Engineer: The target is a core-binding (CB) domain-containing protein from a Calditrichota bacterium, possibly just one domain of it: MNSYELINSYLDYLYHHQYPSQIIERRELTFNRFLKTYGELNHANIIDFMAANDFLRRRTYNLLKIDLICLLSFLRHHMLIDDSLFRQIDKEIDGF

The starting binder is this nanobody: QVQLQESGGGVVGPGGSLRLACAFSGRTASIYVAAWFRQTPGEERDFVAAISRSGLATSYGDFVEGRFTITRDNAKNTVNLQMNFLKPEDTADYYCAAKAKGPDGSTEEYWGQGTQVTVSS

The two are predicted to dock like this:
């Protein structure tokens, strides 16, 4: 699956599991902006994206971190990314 | 260590343009994000713009309203802020900031001394 299909799978999952609309809208906006900027969901782009936002206020940054980790956790659970890749990204993002 | 030096501040009329530059020196390869902030006396620093190491990811404070553009030149170790359609409200001290990873993985935060921008009516 390409990165657009991975993100759309996640957003569909949120919708079908009746997540609050504000969460779905926030994550949709964030991940669509990510794809517009980078074109691909990969290790280097994810780290660059999180690093670029490190000057945001901590509450805003932490929401962004949570949203990204939730996406990656979904992808790992459905075997769409490797467990080792997930753990590497999670550790690096936690260091911000 | 990393040092930041701002330049390009000055006095301009309303609607005018200025280009601020921030030159990095020292362990510049460790910088993962750079930003501009501004401050008026008696107030906290306001976020203006940030840019990733790649130069691809940018963000702006709401008050920018499309008037400012942050860019990064890794060959020159500079970050620039192009400011257009300046308003009297943009009058402030402008500070360059950067975050870097230290050898132990800790986050190090660096600030320049500031450059004054004055938009006189």
């Amino acid at each position: 699956m390409n990165s657009y299909e991975l993100i759309n799978s996640y957003l569909d999952y949120l919708y079908h599991h009746q997540y609050p609309s504000q969460i779905i809208e926030r994550r949709e906006l964030t991940f669509n902006r990510f794809l517009k900027t980078y074109g691909e969901l990969n290790h280097a782009n994810i780290i660059d994206f999180m690093a670029a936002n490190d000057f945001l206020r901590r509450r805003t940054y932490n929401l962004l971190k949570i949203d990204l980790i939730c996406l990656l956790s979904f992808l790992r659970h459905h075997m769409l990314i490797d467990d080792s890749l997930f753990r590497q990204i999670d550790k690096e993002i936690d260091g911000f | 260590q990393v040092q930041l030096q701002e330049s390009g501040g000055g006095v301009v009329g309303p609607g005018g343009s200025l280009r601020l530059a921030c030159a990095f020196s020292g362990r510049t390869a460790s910088i993962y994000v750079a930003a501009w902030f501004r401050q008026t006396p008696g107030e906290e620093r306001d976020f203006v713009a940030a840019i990733s190491r790649s130069g691809l990811a940018t963000s702006y404070g709401d008050f920018v309203e499309g008037r400012f553009t942050i860019t990064r030149d890794n060959a020159k170790n500079t970050v620039n802020l192009q400011m257009n359609f300046l308003k009297p409200e943009d009058t402030a001290d402008y500070y360059c900031a950067a975050k870097a990873k230290g050898p132990d993985g800790s986050t190090e935060e660096y600030w320049g001394q500031g450059t004054q921008v004055t938009v006189s009516s």

How does it sit?

Analyst: All structures and outcomes here are computed, with no experiment behind them. Numbering is sequential along each chain, not by an antibody scheme. The binder's Val33, Ala35, Phe37, Ala97 and Lys99 surround target Phe55. CDR2 meets target Tyr38, Asp48 and Ala52, all helical, while CDR1 and CDR3 both reach target loop residues Asp54 and Phe96.

Engineer: In CDR3, binder Lys99 lies against target Phe55 and Asp54, making a salt bridge to Asp54 and a hydrogen bond to its backbone. It is also near the target's positive Arg58. What does K99H do?

Analyst: It is predicted to destabilize the complex. His99 still touches Phe55 and hydrogen-bonds to Asp54, but the salt bridge goes. Elsewhere, binder Lys101 leaves target Phe96, and binder Ser52 settles against target Asp48. Losing the charge pair probably outweighs any relief from Arg58.

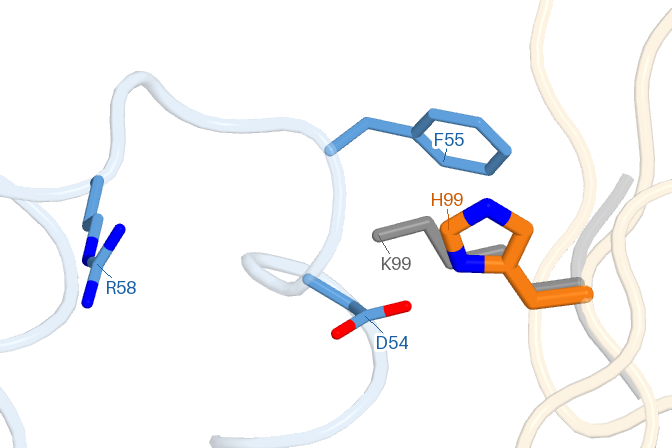
K99H is shown with the old side chain gray, the new one orange, and target Asp54, Phe55 and Arg58 blue. In every panel, a dashed line is a polar contact in that particular model; only those that persist from model to model count as bonds in the text.

Engineer: What about A35V/L56Q? Binder Ala35 in CDR1 touches target Phe55, and Leu56 in CDR2 rests on target Tyr38.

Analyst: That mutant is predicted to be very harmful, with no reliable placement on the target. Valine may crowd Phe55, or polar glutamine may suit the Tyr38 ring poorly; the pair doesn't distinguish these.

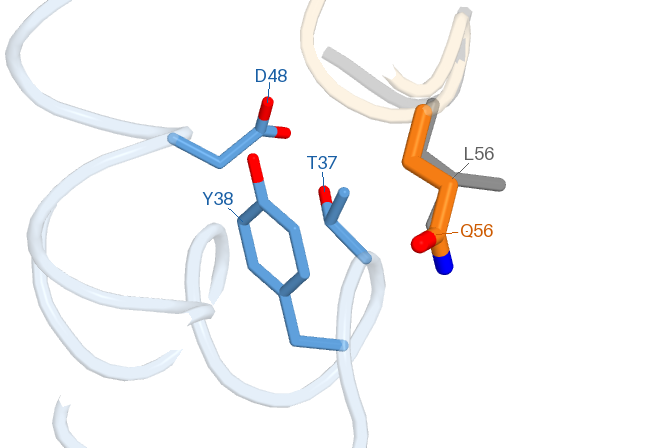
L56Q appears beside target Thr37, Tyr38 and Asp48.

Engineer: Binder Tyr32 contacts target Ala51, Asp54 and Phe96, hydrogen-bonding to Asp54. Binder Ser52 hydrogen-bonds to target Asp48 and touches target Ala52. How does Y32E/S52D fare?

Analyst: It is predicted to destabilize the complex greatly, and no dependable arrangement emerges. Each swap puts a negative charge near a target aspartate, so repulsion is plausible, along with the loss of aromatic packing.

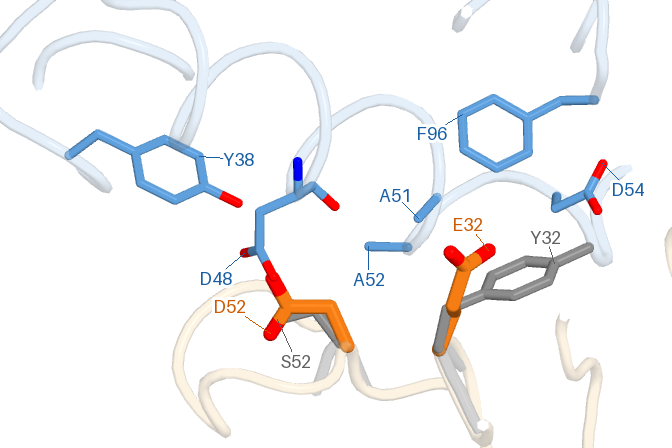
Y32E/S52D is laid onto the earlier pose, with target Asp48, Ala51, Ala52, Asp54 and Phe96.

Engineer: And L56S/A57H? Binder Leu56 leans on target Tyr38, while its neighbor Ala57 only grazes target Thr37, Tyr38, Asp48 and Ala52.

Analyst: The prediction is strongly harmful, and the binder's position becomes uncertain. Serine offers little hydrophobic surface to Tyr38, and histidine may not fit where alanine does. Either could be responsible.

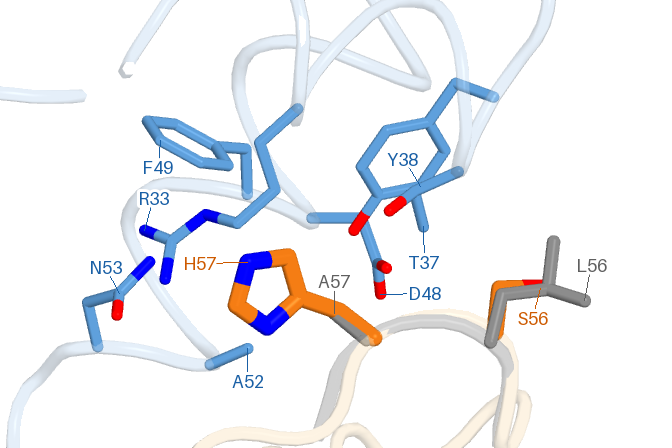
L56S/A57H is shown among target residues including Thr37, Tyr38, Asp48 and Ala52.

Engineer: Ser54 in CDR2 hydrogen-bonds to target Asp48 through both backbone and side chain. What happens with S54R?

Analyst: It is predicted to be harmless, but no gain, so it isn't kept. Arg54 lies along Asp48 and hydrogen-bonds to target Asn45 and the backbone of target Ala44, while binder Lys101 loses target Phe96. The new contacts seem to offset the lost ones.

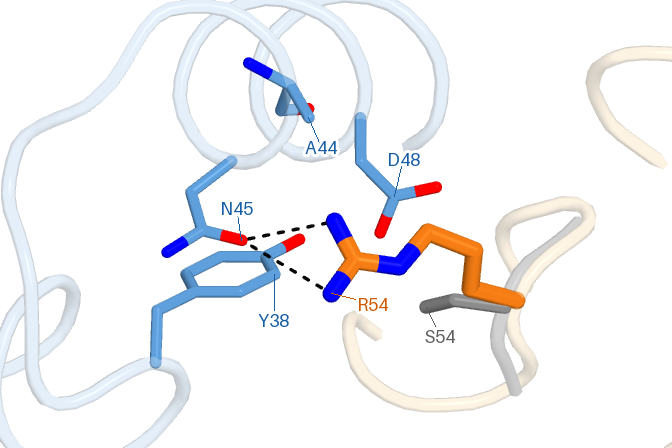
S54R is drawn with target Tyr38, Ala44, Asn45 and Asp48.

Engineer: L56S/T107L changes the leucine on target Tyr38 and a CDR3 threonine that skims target Asp54 and Gly95. What follows?

Analyst: This mutant is predicted to be harmful. Ser56 hardly reaches Tyr38. Leu107 meets target Phe96, but binder Lys101 loses both that residue and its hydrogen bond to the Gly95 backbone, so either swap could carry a cost. A defined pose survives here, hinting that L56S alone doesn't explain the L56S/A57H result.

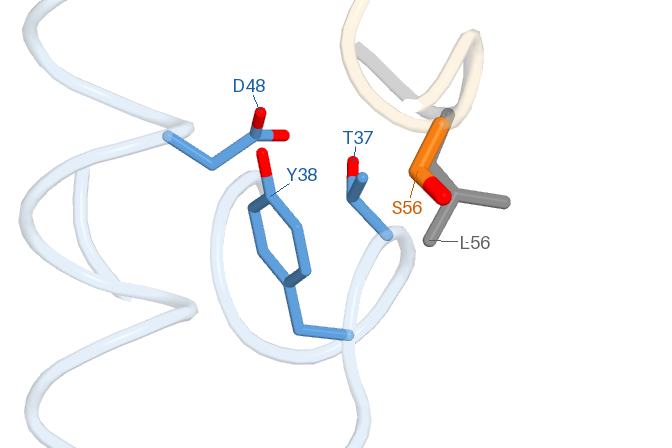
L56S is seen next to target Thr37, Tyr38 and Asp48.

Engineer: Binder Val33 contacts target Ala51, Ala52 and Phe55, and binder Lys99 holds target Asp54 and Phe55. What of V33I/K99V?

Analyst: Severe destabilization is predicted, without a trustworthy pose. Valine cannot replace lysine's salt bridge, and isoleucine's extra carbon may overfill the space at position 33.

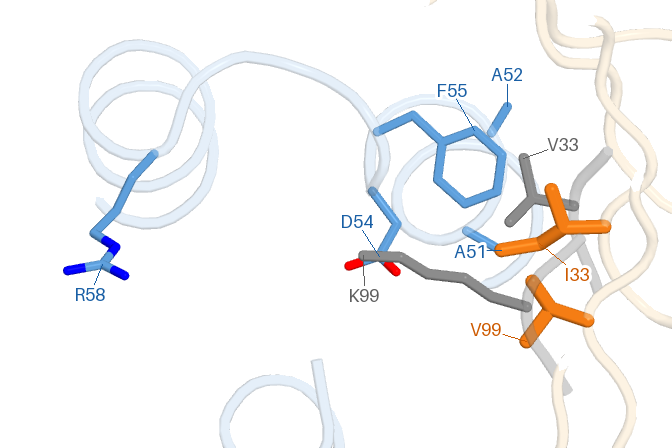
V33I/K99V is shown with target Ala51, Ala52, Asp54, Phe55 and Arg58.

Engineer: Ala97, at the base of CDR3, also touches target Phe55. How does A97P compare?

Analyst: It is predicted to be neutral, and the working design keeps alanine. Pro97 preserves the Phe55 contact, presumably because it too is compact and nonpolar.

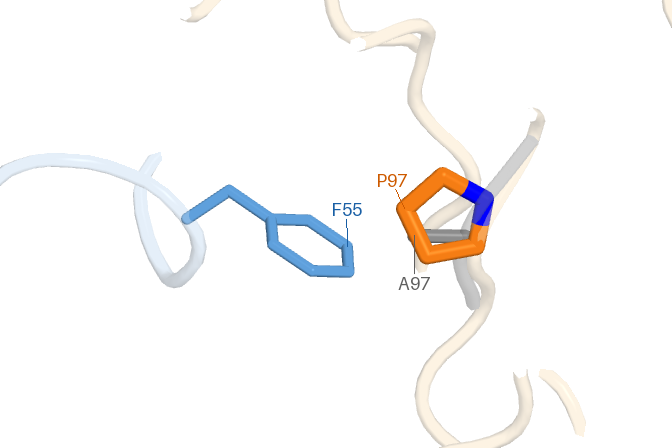
A97P appears alongside target Phe55.

Engineer: What about A35N/L56V, where the binder's alanine meets target Phe55 and its leucine meets target Tyr38?

Analyst: The pair is predicted to be very harmful, leaving no credible docking. Asparagine would bring a larger, polar group against the Phe55 ring, and valine may be too short for Tyr38. Their separate shares are unknown.

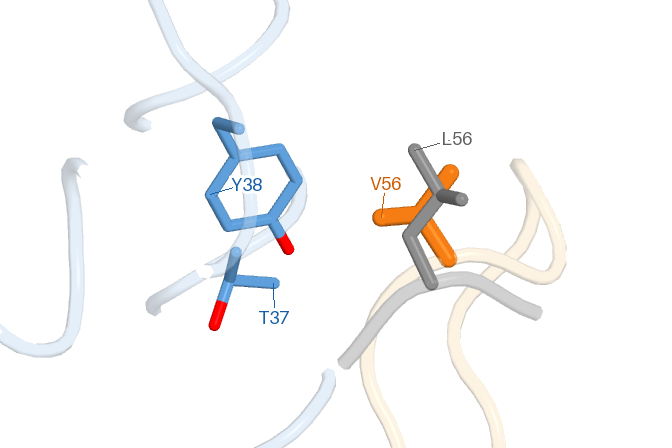
L56V is drawn beside target Thr37 and Tyr38.

Engineer: And S54T, at the binder serine that hydrogen-bonds to target Asp48?

Analyst: Predicted stability is about unchanged, so serine stays. Thr54 hydrogen-bonds to Asp48 and presses against it, though the backbone bond is gone. That looks like an even trade.

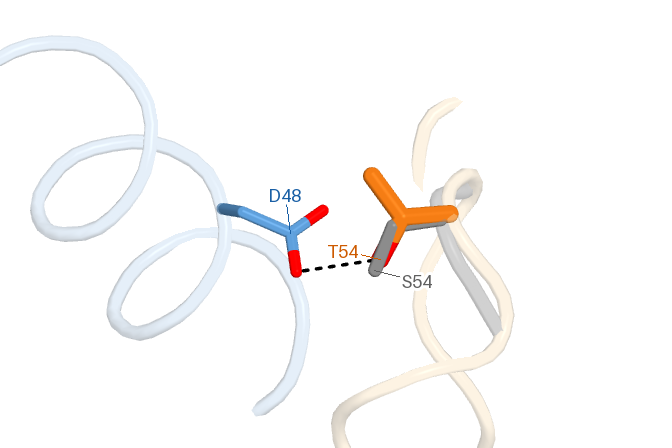
S54T is shown with target Asp48.

Engineer: Binder Ser52 engages target Asp48 and Ala52, whereas Glu109 in CDR3 only brushes target Phe55. What does S52D/E109D do?

Analyst: It is predicted to destabilize the complex sharply, with no settled placement. Both mutants containing S52D behave this way, which suggests repulsion from Asp48 or crowding, although neither isolates the swap.

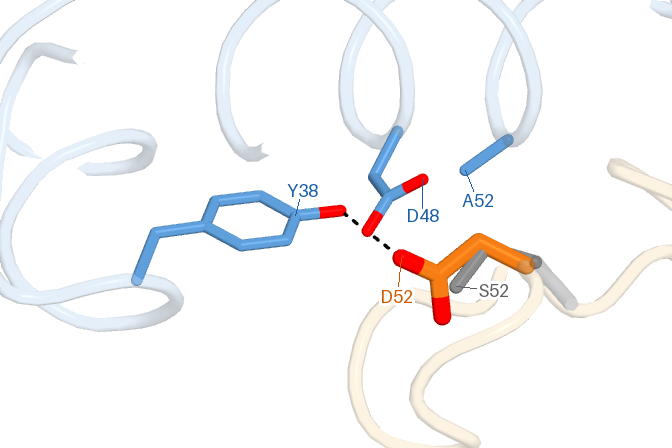
S52D appears with target Tyr38, Asp48 and Ala52.

Engineer: A35L/R53K alters the alanine against target Phe55 and a CDR2 arginine in marginal contact with target Asp48. How does it come out?

Analyst: Very harmful, by the prediction, and the pose is unresolved. R53K conserves the charge, so leucine crowding Phe55 is the likelier cause. That fits valine and asparagine at position 35 too, though each comes with a second swap.

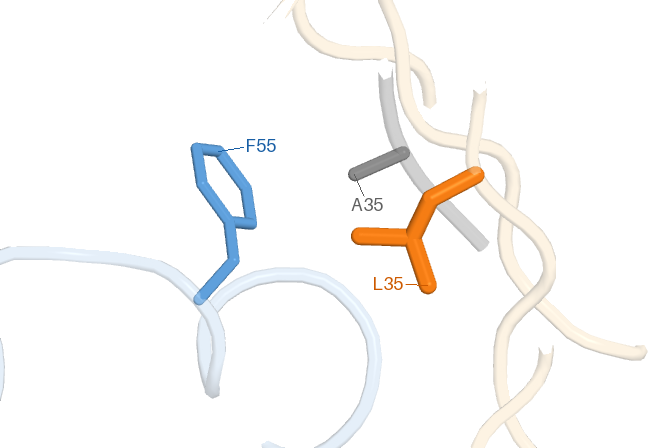
A35L is seen beside target Phe55.

Engineer: What about S52G? That binder serine has its hydrogen bond to target Asp48 and its contact with target Ala52.

Analyst: It is predicted to stabilize the complex, and this mutant becomes the working design. Gly52 scarcely contacts either residue, so the contacts don't explain the gain. Perhaps removing the side chain lets CDR2 sit more comfortably against the helix.

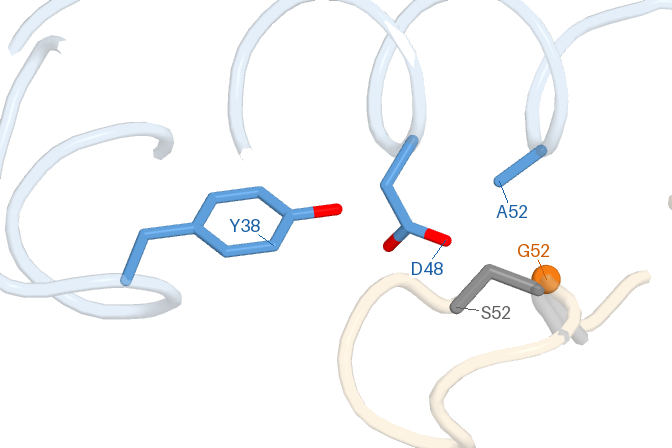
S52G is drawn with target Tyr38, Asp48 and Ala52.

Engineer: On that background, binder Ala97 rests against target Phe55, and binder Ala98 only just reaches it. What does A97E/A98W do?

Analyst: It is predicted to be strongly harmful. Glu97 hardly meets Phe55, and Trp98 finds no lasting target contact. The interface shifts: binder Phe47 and Ala50 now touch Phe55, and the backbone of binder Arg53 bonds to target Asp48, but binder Tyr32 loses target Asp54 and binder Val33 loses target Ala52. A charge beside the ring, tryptophan's bulk, or both may displace the binder.

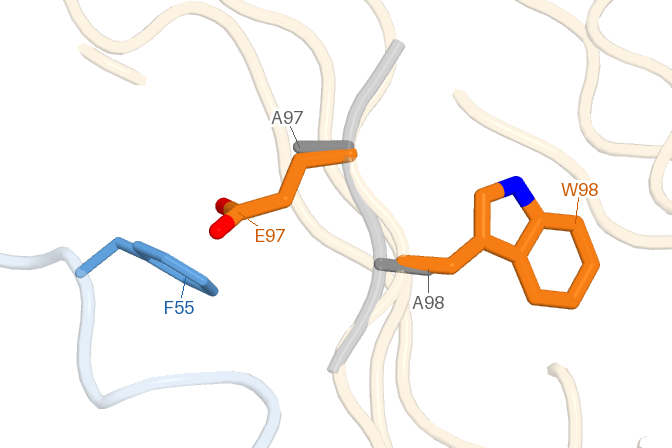
A97E/A98W is shown near target Phe55, with the old binder laid onto the new pose.

Engineer: Binder Gly52 has only glancing contact with target Asp48 and Ala52. How about G52K?

Analyst: A large destabilization is predicted, and the binder has no convincing position. Although lysine could in principle pair with Asp48, mutants with either charge here fare badly, suggesting that space is the main constraint.

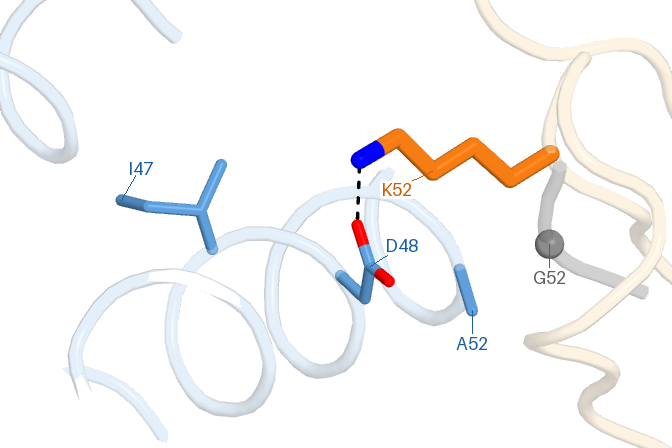
G52K appears beside target Ile47, Asp48 and Ala52.

Engineer: In the working design, Val33 sits against target Ala52 and Phe55. What happens with V33L?

Analyst: That swap alone is predicted to be very harmful, with no reliable pose. Leucine is also hydrophobic, so size or shape is probably the trouble, as it may be for isoleucine in V33I/K99V.

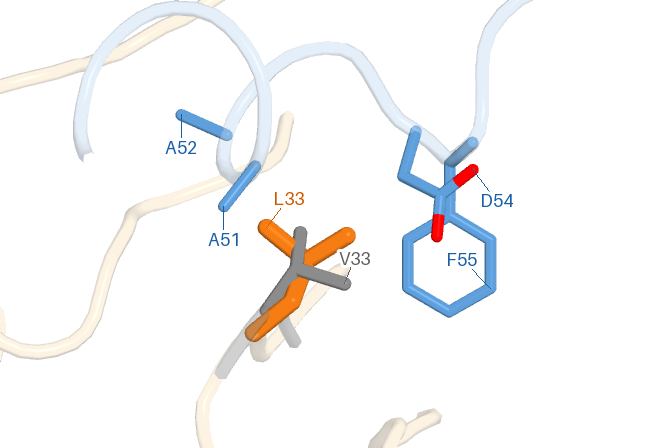
V33L is drawn with target Ala51, Ala52, Asp54 and Phe55.

Engineer: And S54A/A98L? Binder Ser54 bonds to target Asp48 through backbone and hydroxyl, and binder Ala98 grazes target Phe55.

Analyst: The pair is predicted to be helpful and joins the working design. Ala54 keeps the backbone hydrogen bond, while Leu98 still only skims Phe55. The hydroxyl seems dispensable, consistent with S54R, but no new contact accounts for the gain, and neither swap can be credited alone.

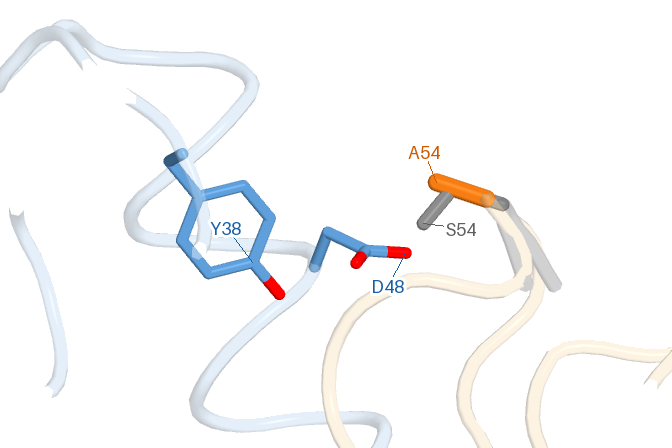
S54A is shown beside target Tyr38 and Asp48.

Engineer: Which design is best overall?

Analyst: The S52G/S54A/A98L mutant, predicted to form a much more stable complex than the starting design, with moderate confidence in its interface: QVQLQESGGGVVGPGGSLRLACAFSGRTASIYVAAWFRQTPGEERDFVAAIGRAGLATSYGDFVEGRFTITRDNAKNTVNLQMNFLKPEDTADYYCALKAKGPDGSTEEYWGQGTQVTVSS

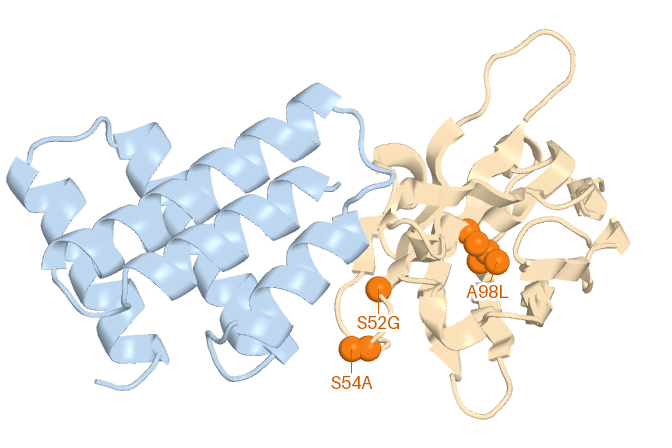
The whole final complex shows the target in pale blue and the binder in pale orange, with side chains that differ from the start as orange spheres.

Engineer: So what does this target want from a binder?

Analyst: The predictions favor a close, nonpolar fit around target Phe55, built from binder Val33, Ala35, Phe37 and a compact residue at 97, alanine or proline. Beside it, they favor binder Lys99 and Tyr32 holding target Asp54, with Tyr32 and binder Lys101 covering target Phe96.

In CDR2, they favor glycine at 52 and hydrophobic Leu56 against target Tyr38. Binder position 54 accepts varied side chains while staying in touch with target Asp48. In the final model, binder Ala57 also meets Tyr38, and the backbone of binder Thr58 hydrogen-bonds to target Arg33.

The clearest things to avoid in the binder are leucine at 33, lysine at 52 and giving up the salt bridge at 99. Paired swaps also argue, less directly, against enlarging 35, making 56 shorter or polar, and placing acids at 32, 52 or 97.